# Fitting a helical minibinder to a MarR family regulator

The site on this MarR family transcriptional regulator from Nitrobacteraceae posed a mixed chemical problem. A binder had to cover exposed valine, phenylalanine and isoleucine side chains while accommodating polar and charged neighbours, which are costly to strip of water unless they find new partners.

Target sequence: MSDRRDATAQHTGAVAGTAADAGAAPESHHEFEISHQIIWDFVSISNNLEDMRRCWAKMFGISGSQWLILMAISDLDQGEGVSVSDVSQKVHAVSTFVTTQTKILERLGLLNRVSSTTDARVVLMSLSDRARQRIDELRPRWNALHSFIFRDFDRDELHDVKDKLEALKRRTKVAIQRVTDDS

Starting binder, 93 residues: SEKFLVSEKQLEALVEAVSTAEDDEALAEFIEKNFSEDQIKSILDFAEENGLAEEVAAARKKVGDDDILILAAFLMEYGDKALQILFKEIESQ

Binder helix 1 lay along target T96, T100, I104 and R107, while helix 5 reached from target E50 and S65 to V94 and F97. Every structure described here, like every gain, loss or neutral effect, was a computational estimate and not a measurement.

## E91W

The predicted call on E91W was greatly reduced binding relative to the starting design. Binder E91, on helix 5, had rested against target V94, but with tryptophan there, no reliable binding arrangement emerged. The indole ring may have been too bulky beside this target loop, and the substitution was dropped.

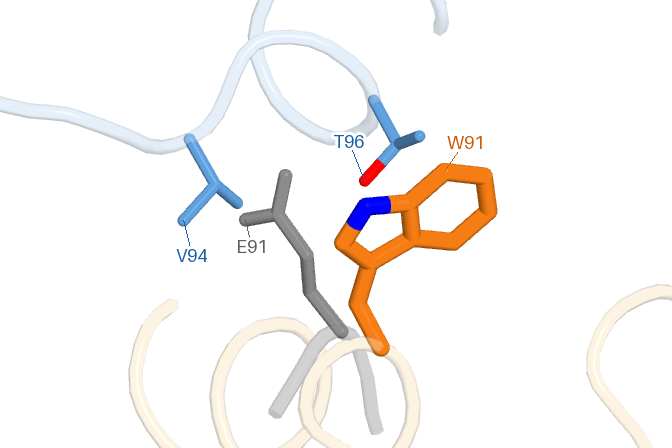
Binder E91W beside target V94 and T96, with the old side chain gray, the new one orange and target residues blue. The close-ups each come from a single predicted structure, whose polar contacts are dashed; the text counts only contacts that most of the models share.

## V15P and F87K

V15P with F87K seemed to hurt predicted binding severely and was discarded. Binder V15, on helix 1, had touched target T100 and I104, while binder F87, on helix 5, had covered target T96, F97 and T100. The mutant could not be placed with confidence. Proline disrupts helices and lysine is costly to bury, so either could have been responsible.

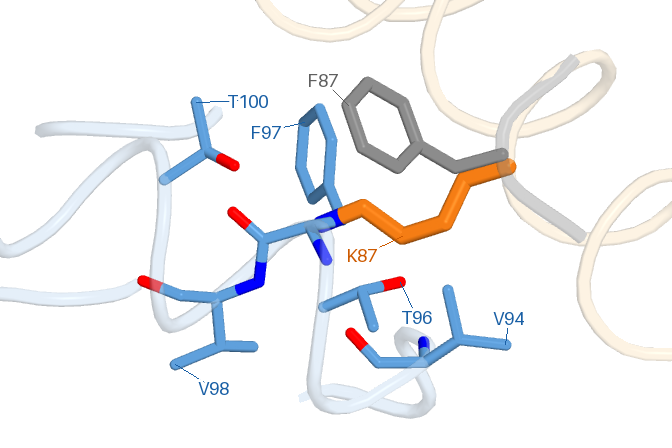
F87K overlaid on the earlier pose, with target V94, T96, F97, V98 and T100.

## V15I, E16Y, D80P and L83Q

The computed affinity conferred by V15I, E16Y, D80P and L83Q trailed far behind that of the running best, still the starting design. Binder E16 had formed a salt bridge with target R107, and binder D80 had hydrogen-bonded to target S63, S65 and the G64 backbone. Tyrosine lacks the charge and proline the polar group for those roles. Binder V15 also lay in the interface and L83 had grazed target F97, so the failure to dock convincingly had no single identifiable cause.

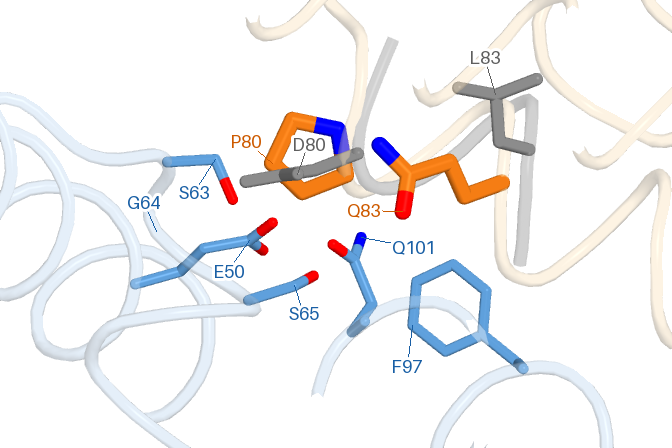
D80P and L83Q overlaid on the earlier pose, with target E50, S63, G64, S65, F97 and Q101.

## K81L

Following K81L, modelled affinity fell sharply, and the running best stood. Binder K81, on helix 5, had made a salt bridge with target E50, whereas the leucine mutant had no dependable placement. This suggested that the acidic edge of the site preferred a positive partner to a hydrocarbon.

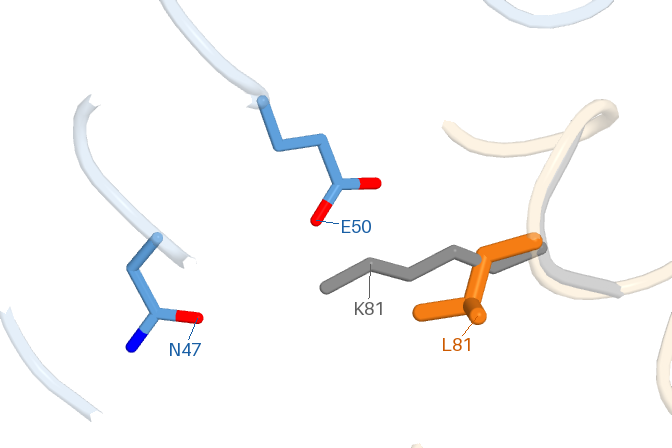
K81L near target N47 and E50.

## E16R, S19F, Q84M and K88F

The mutant carrying E16R, S19F, Q84M and K88F was expected to bind far more weakly and was set aside. No credible complex formed. Arginine at binder position 16 would have faced the like charge of target R107, and phenylalanine could not keep the hydrogen bond from binder S19 to target Q66. Changing binder Q84, against target A93 and F97, or binder K88, against target V94, may also have contributed.

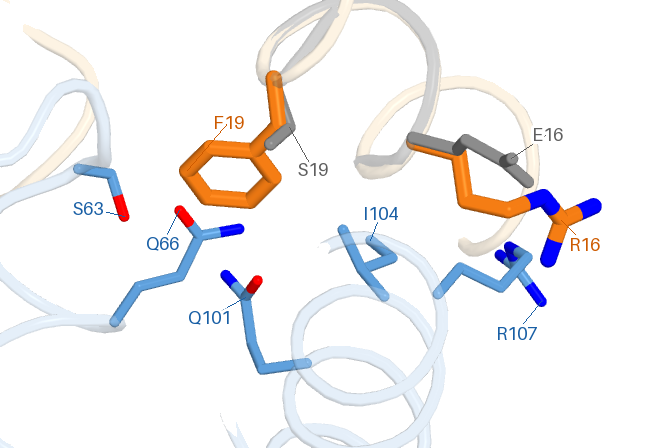
S19F and E16R overlaid on the earlier pose, with target S63, Q66, Q101, I104 and R107.

## L11V, F46V, A82G and E91L

For L11V, F46V, A82G and E91L, the prediction was reduced binding, and none was kept. Binder L91 still met target V94, but binder E8 lost contact with target T96. The other substitutions lay outside the interface, on helices 1, 3 and 5. Smaller side chains and a flexible glycine might have loosened the binder's own fold.

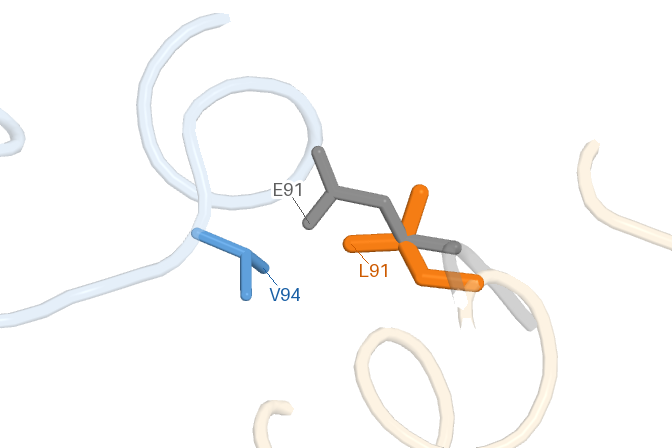
E91L beside target V94.

## E16M

E16M appeared to weaken modelled binding, so glutamate stayed. On helix 1, methionine preserved the contact with target I104 and lay against target R107, but the salt bridge was gone. Nonpolar contact apparently did not repay the loss of the charge pair.

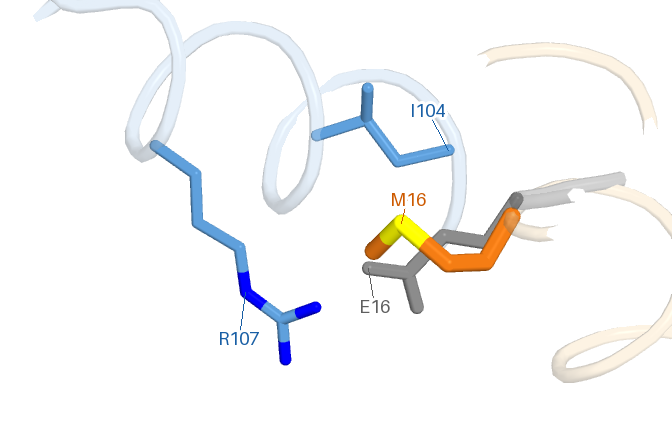
E16M with target I104 and R107.

## F87Q

The affinity predicted for F87Q fell far short of the running best, and the substitution was rejected. Without the binder's phenyl ring against target T96, F97 and T100, the docking became uncertain. Because F87Q came alone, it gave direct reason to infer that this patch favored a large nonpolar surface over a polar amide.

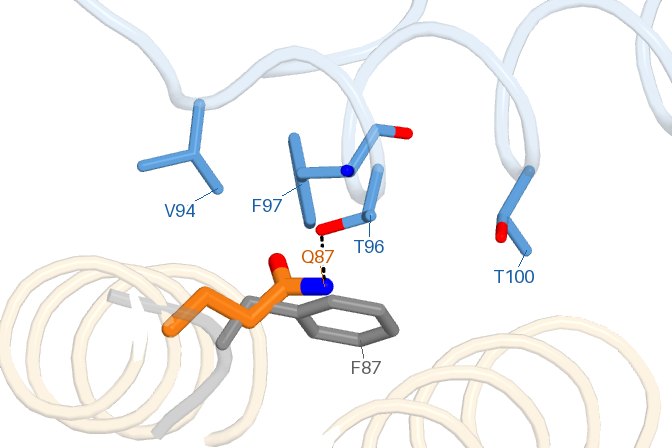
F87Q with target V94, T96, F97 and T100.

## E8Q and E32K

Computed affinity increased following E8Q and E32K, and this mutant became the running best. Binder Q8, on helix 1, touched target T96 as glutamate had, while binder position 32, on helix 2, remained outside the interface. The contacts did not explain the gain, although the shift toward positive charge might have mattered.

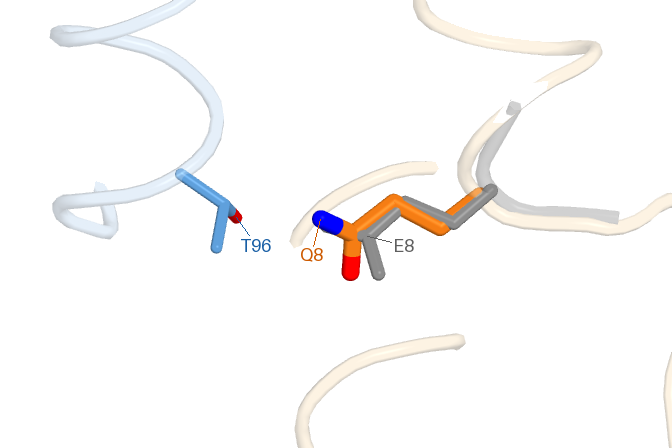
E8Q beside target T96.

## F87T and K88Y

One would have expected the mutant with F87T and K88Y to bind much more weakly, and it was not carried forward. It found no trustworthy position on the target. Threonine offered much less surface than binder F87 had presented to target F97, a plausible cause, but its effect could not be separated from that of placing tyrosine beside target V94.

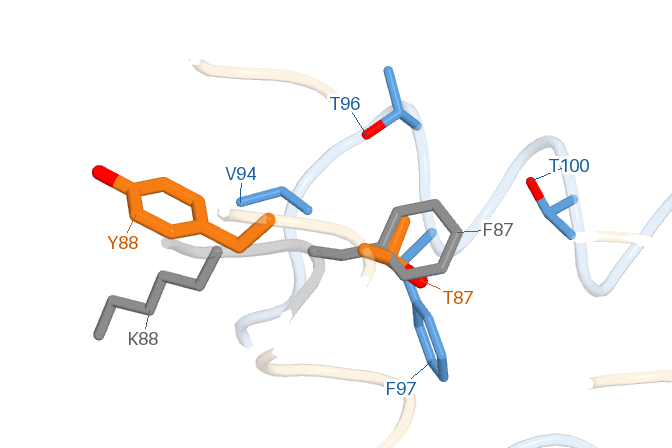
F87T and K88Y with target V94, T96, F97 and T100.

## V15A

The computed verdict on V15A was enhanced binding, making this mutant the running best. Binder V15 had pressed against target T100, whereas alanine only brushed target T100, Q101 and I104. Elsewhere, binder Q84 gained a hydrogen bond to target S65, and binder D80 stopped packing against target G64. A small, helix-favoring residue perhaps let the binder settle better, even with less local contact.

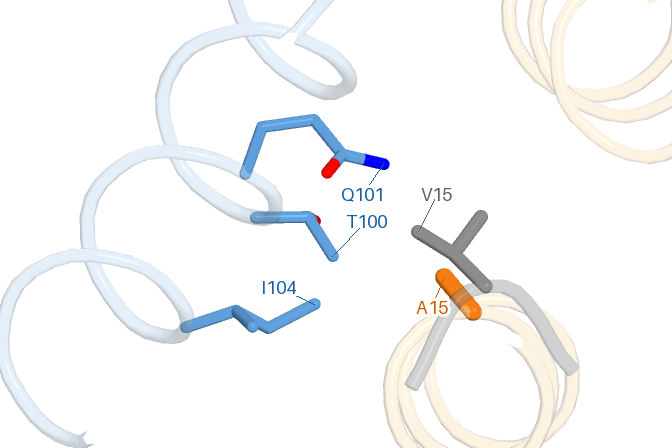
V15A with target T100, Q101 and I104.

## S19Q, Y78D, K81R and E91A

Together, S19Q, Y78D, K81R and E91A seemed to help predicted binding, and all joined the running best. Binder Q19 kept the hydrogen bond to target Q66 and added contact with target I104. Binder K81 had by then only skimmed target E50, but arginine made a salt bridge to it, despite lying near the like charge of target R54.

Binder A91 still touched target V94, and binder D78 had no lasting target contact. Binder D80 exchanged its hydrogen bond to target S63 for simple packing. The longer reach of glutamine and arginine may have helped, but no substitution was tested separately.

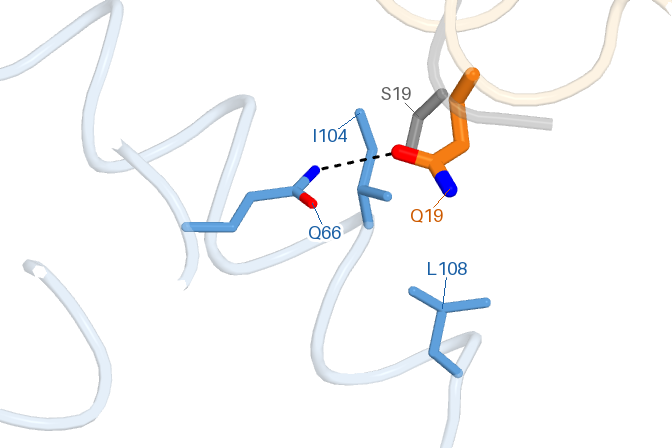
S19Q with target Q66, I104 and L108.

## Q8I

The modelled affinity conferred by Q8I roughly equalled that of the running best, so glutamine was retained. Both side chains rested against target T96, suggesting that this binder position had little to gain from extra hydrophobicity.

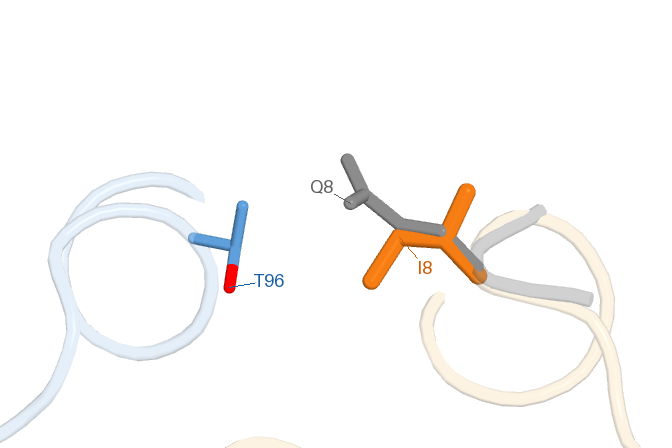
Q8I beside target T96.

## R81M and F87A

Predicted affinity decreased greatly following R81M and F87A, and neither was adopted. Methionine lost the salt bridge to target E50, while alanine still touched target T96 and F97 but no longer reached T100. Binder E12 gained a salt bridge to target K103, and binder D80 regained its hydrogen bond to target S63. These apparently could not offset the combined loss of charge pairing and aromatic surface.

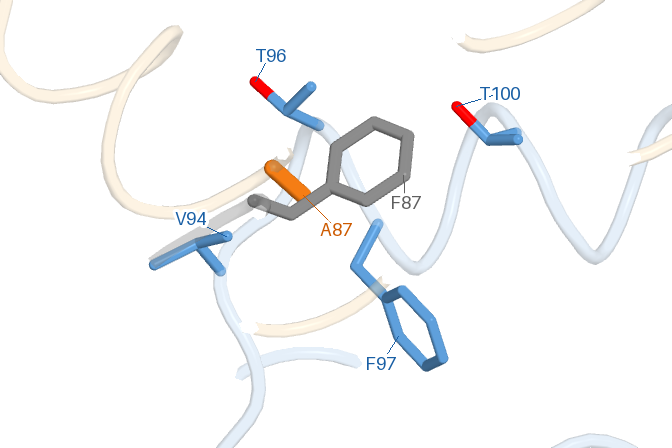
F87A with target V94, T96, F97 and T100.

## A15Q and F87I

With A15Q and F87I, the binder was expected to hold the target far more weakly, leaving the running best unchanged. No well-defined complex emerged. Glutamine may have crowded the space between binder position 15 and target T100, Q101 and I104. Alternatively, branched isoleucine, although hydrophobic, may have been a poor replacement for a flat ring against target F97.

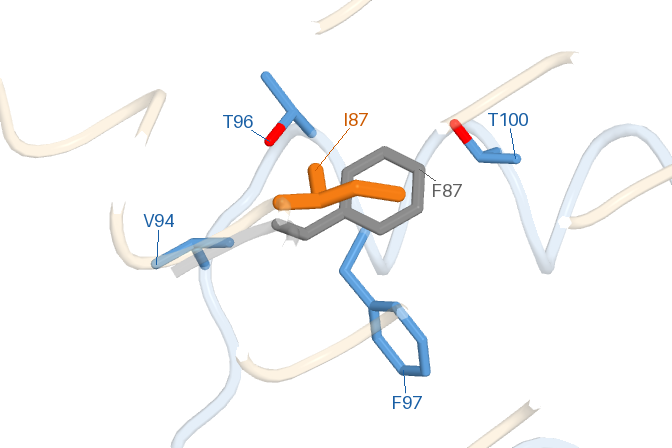
F87I overlaid on the earlier pose, with target V94, T96, F97 and T100.

## E12D, E16Q, F87E and K88L

The predicted call on E12D, E16Q, F87E and K88L was much weaker binding, and the set was dropped. Its placement was unreliable, so causes could only be inferred. E16Q removed the charge paired with target R107, and F87E would have put a carboxylate against target F97. Shortening binder E12 beside target T100 and changing binder K88 beside target V94 had unknown shares in the loss.

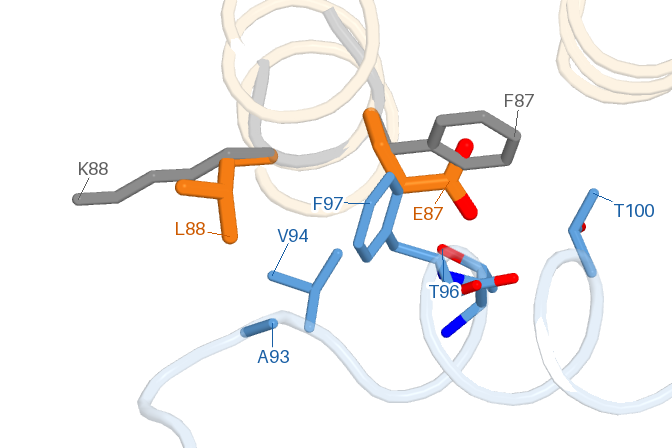
F87E and K88L overlaid on the earlier pose, with target A93, V94, T96, F97 and T100.

## The resulting design

The overall best carried E8Q, V15A, S19Q, E32K, Y78D, K81R and E91A. It was predicted to bind far better than the starting design, through a confidently modelled interface.

Final sequence: SEKFLVSQKQLEALAEAVQTAEDDEALAEFIKKNFSEDQIKSILDFAEENGLAEEVAAARKKVGDDDILILAAFLMEDGDRALQILFKEIASQ

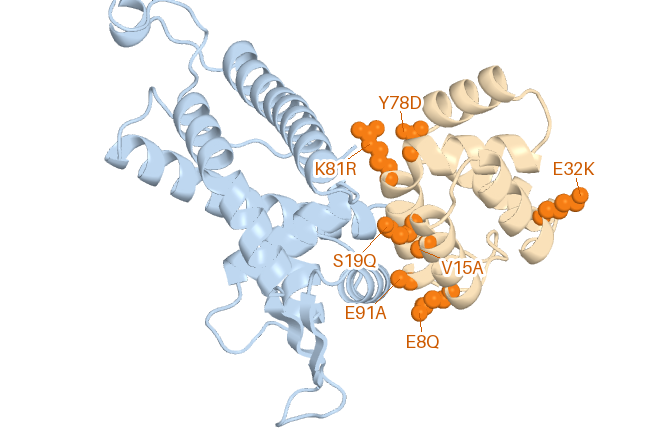
The whole final complex, with the target pale blue, the binder pale orange and side chains that differ from the start as orange spheres.

## What this target wanted from a binder

The predictions favored phenylalanine at binder position 87, against target T96, F97 and T100, flanked by complementary charges: binder E16 for target R107, and a basic residue at binder position 81 for target E50. Every mutant lacking F87 fared far worse, although only F87Q isolated that position.

The favored design also had hydrogen bonds from binder D80 to target S65 and from binder Q19 to target Q66, though neither residue was tested alone. Alanine was preferred to valine at binder position 15 and was accommodated at 91, while position 8 accepted either glutamine or isoleucine.

The predictions argued against removing the ring at binder position 87, trading the charges at 16 or 81 for nonpolar side chains, and putting tryptophan at 91. Proline within the contacting helices also looked risky, though it appeared only alongside other substitutions.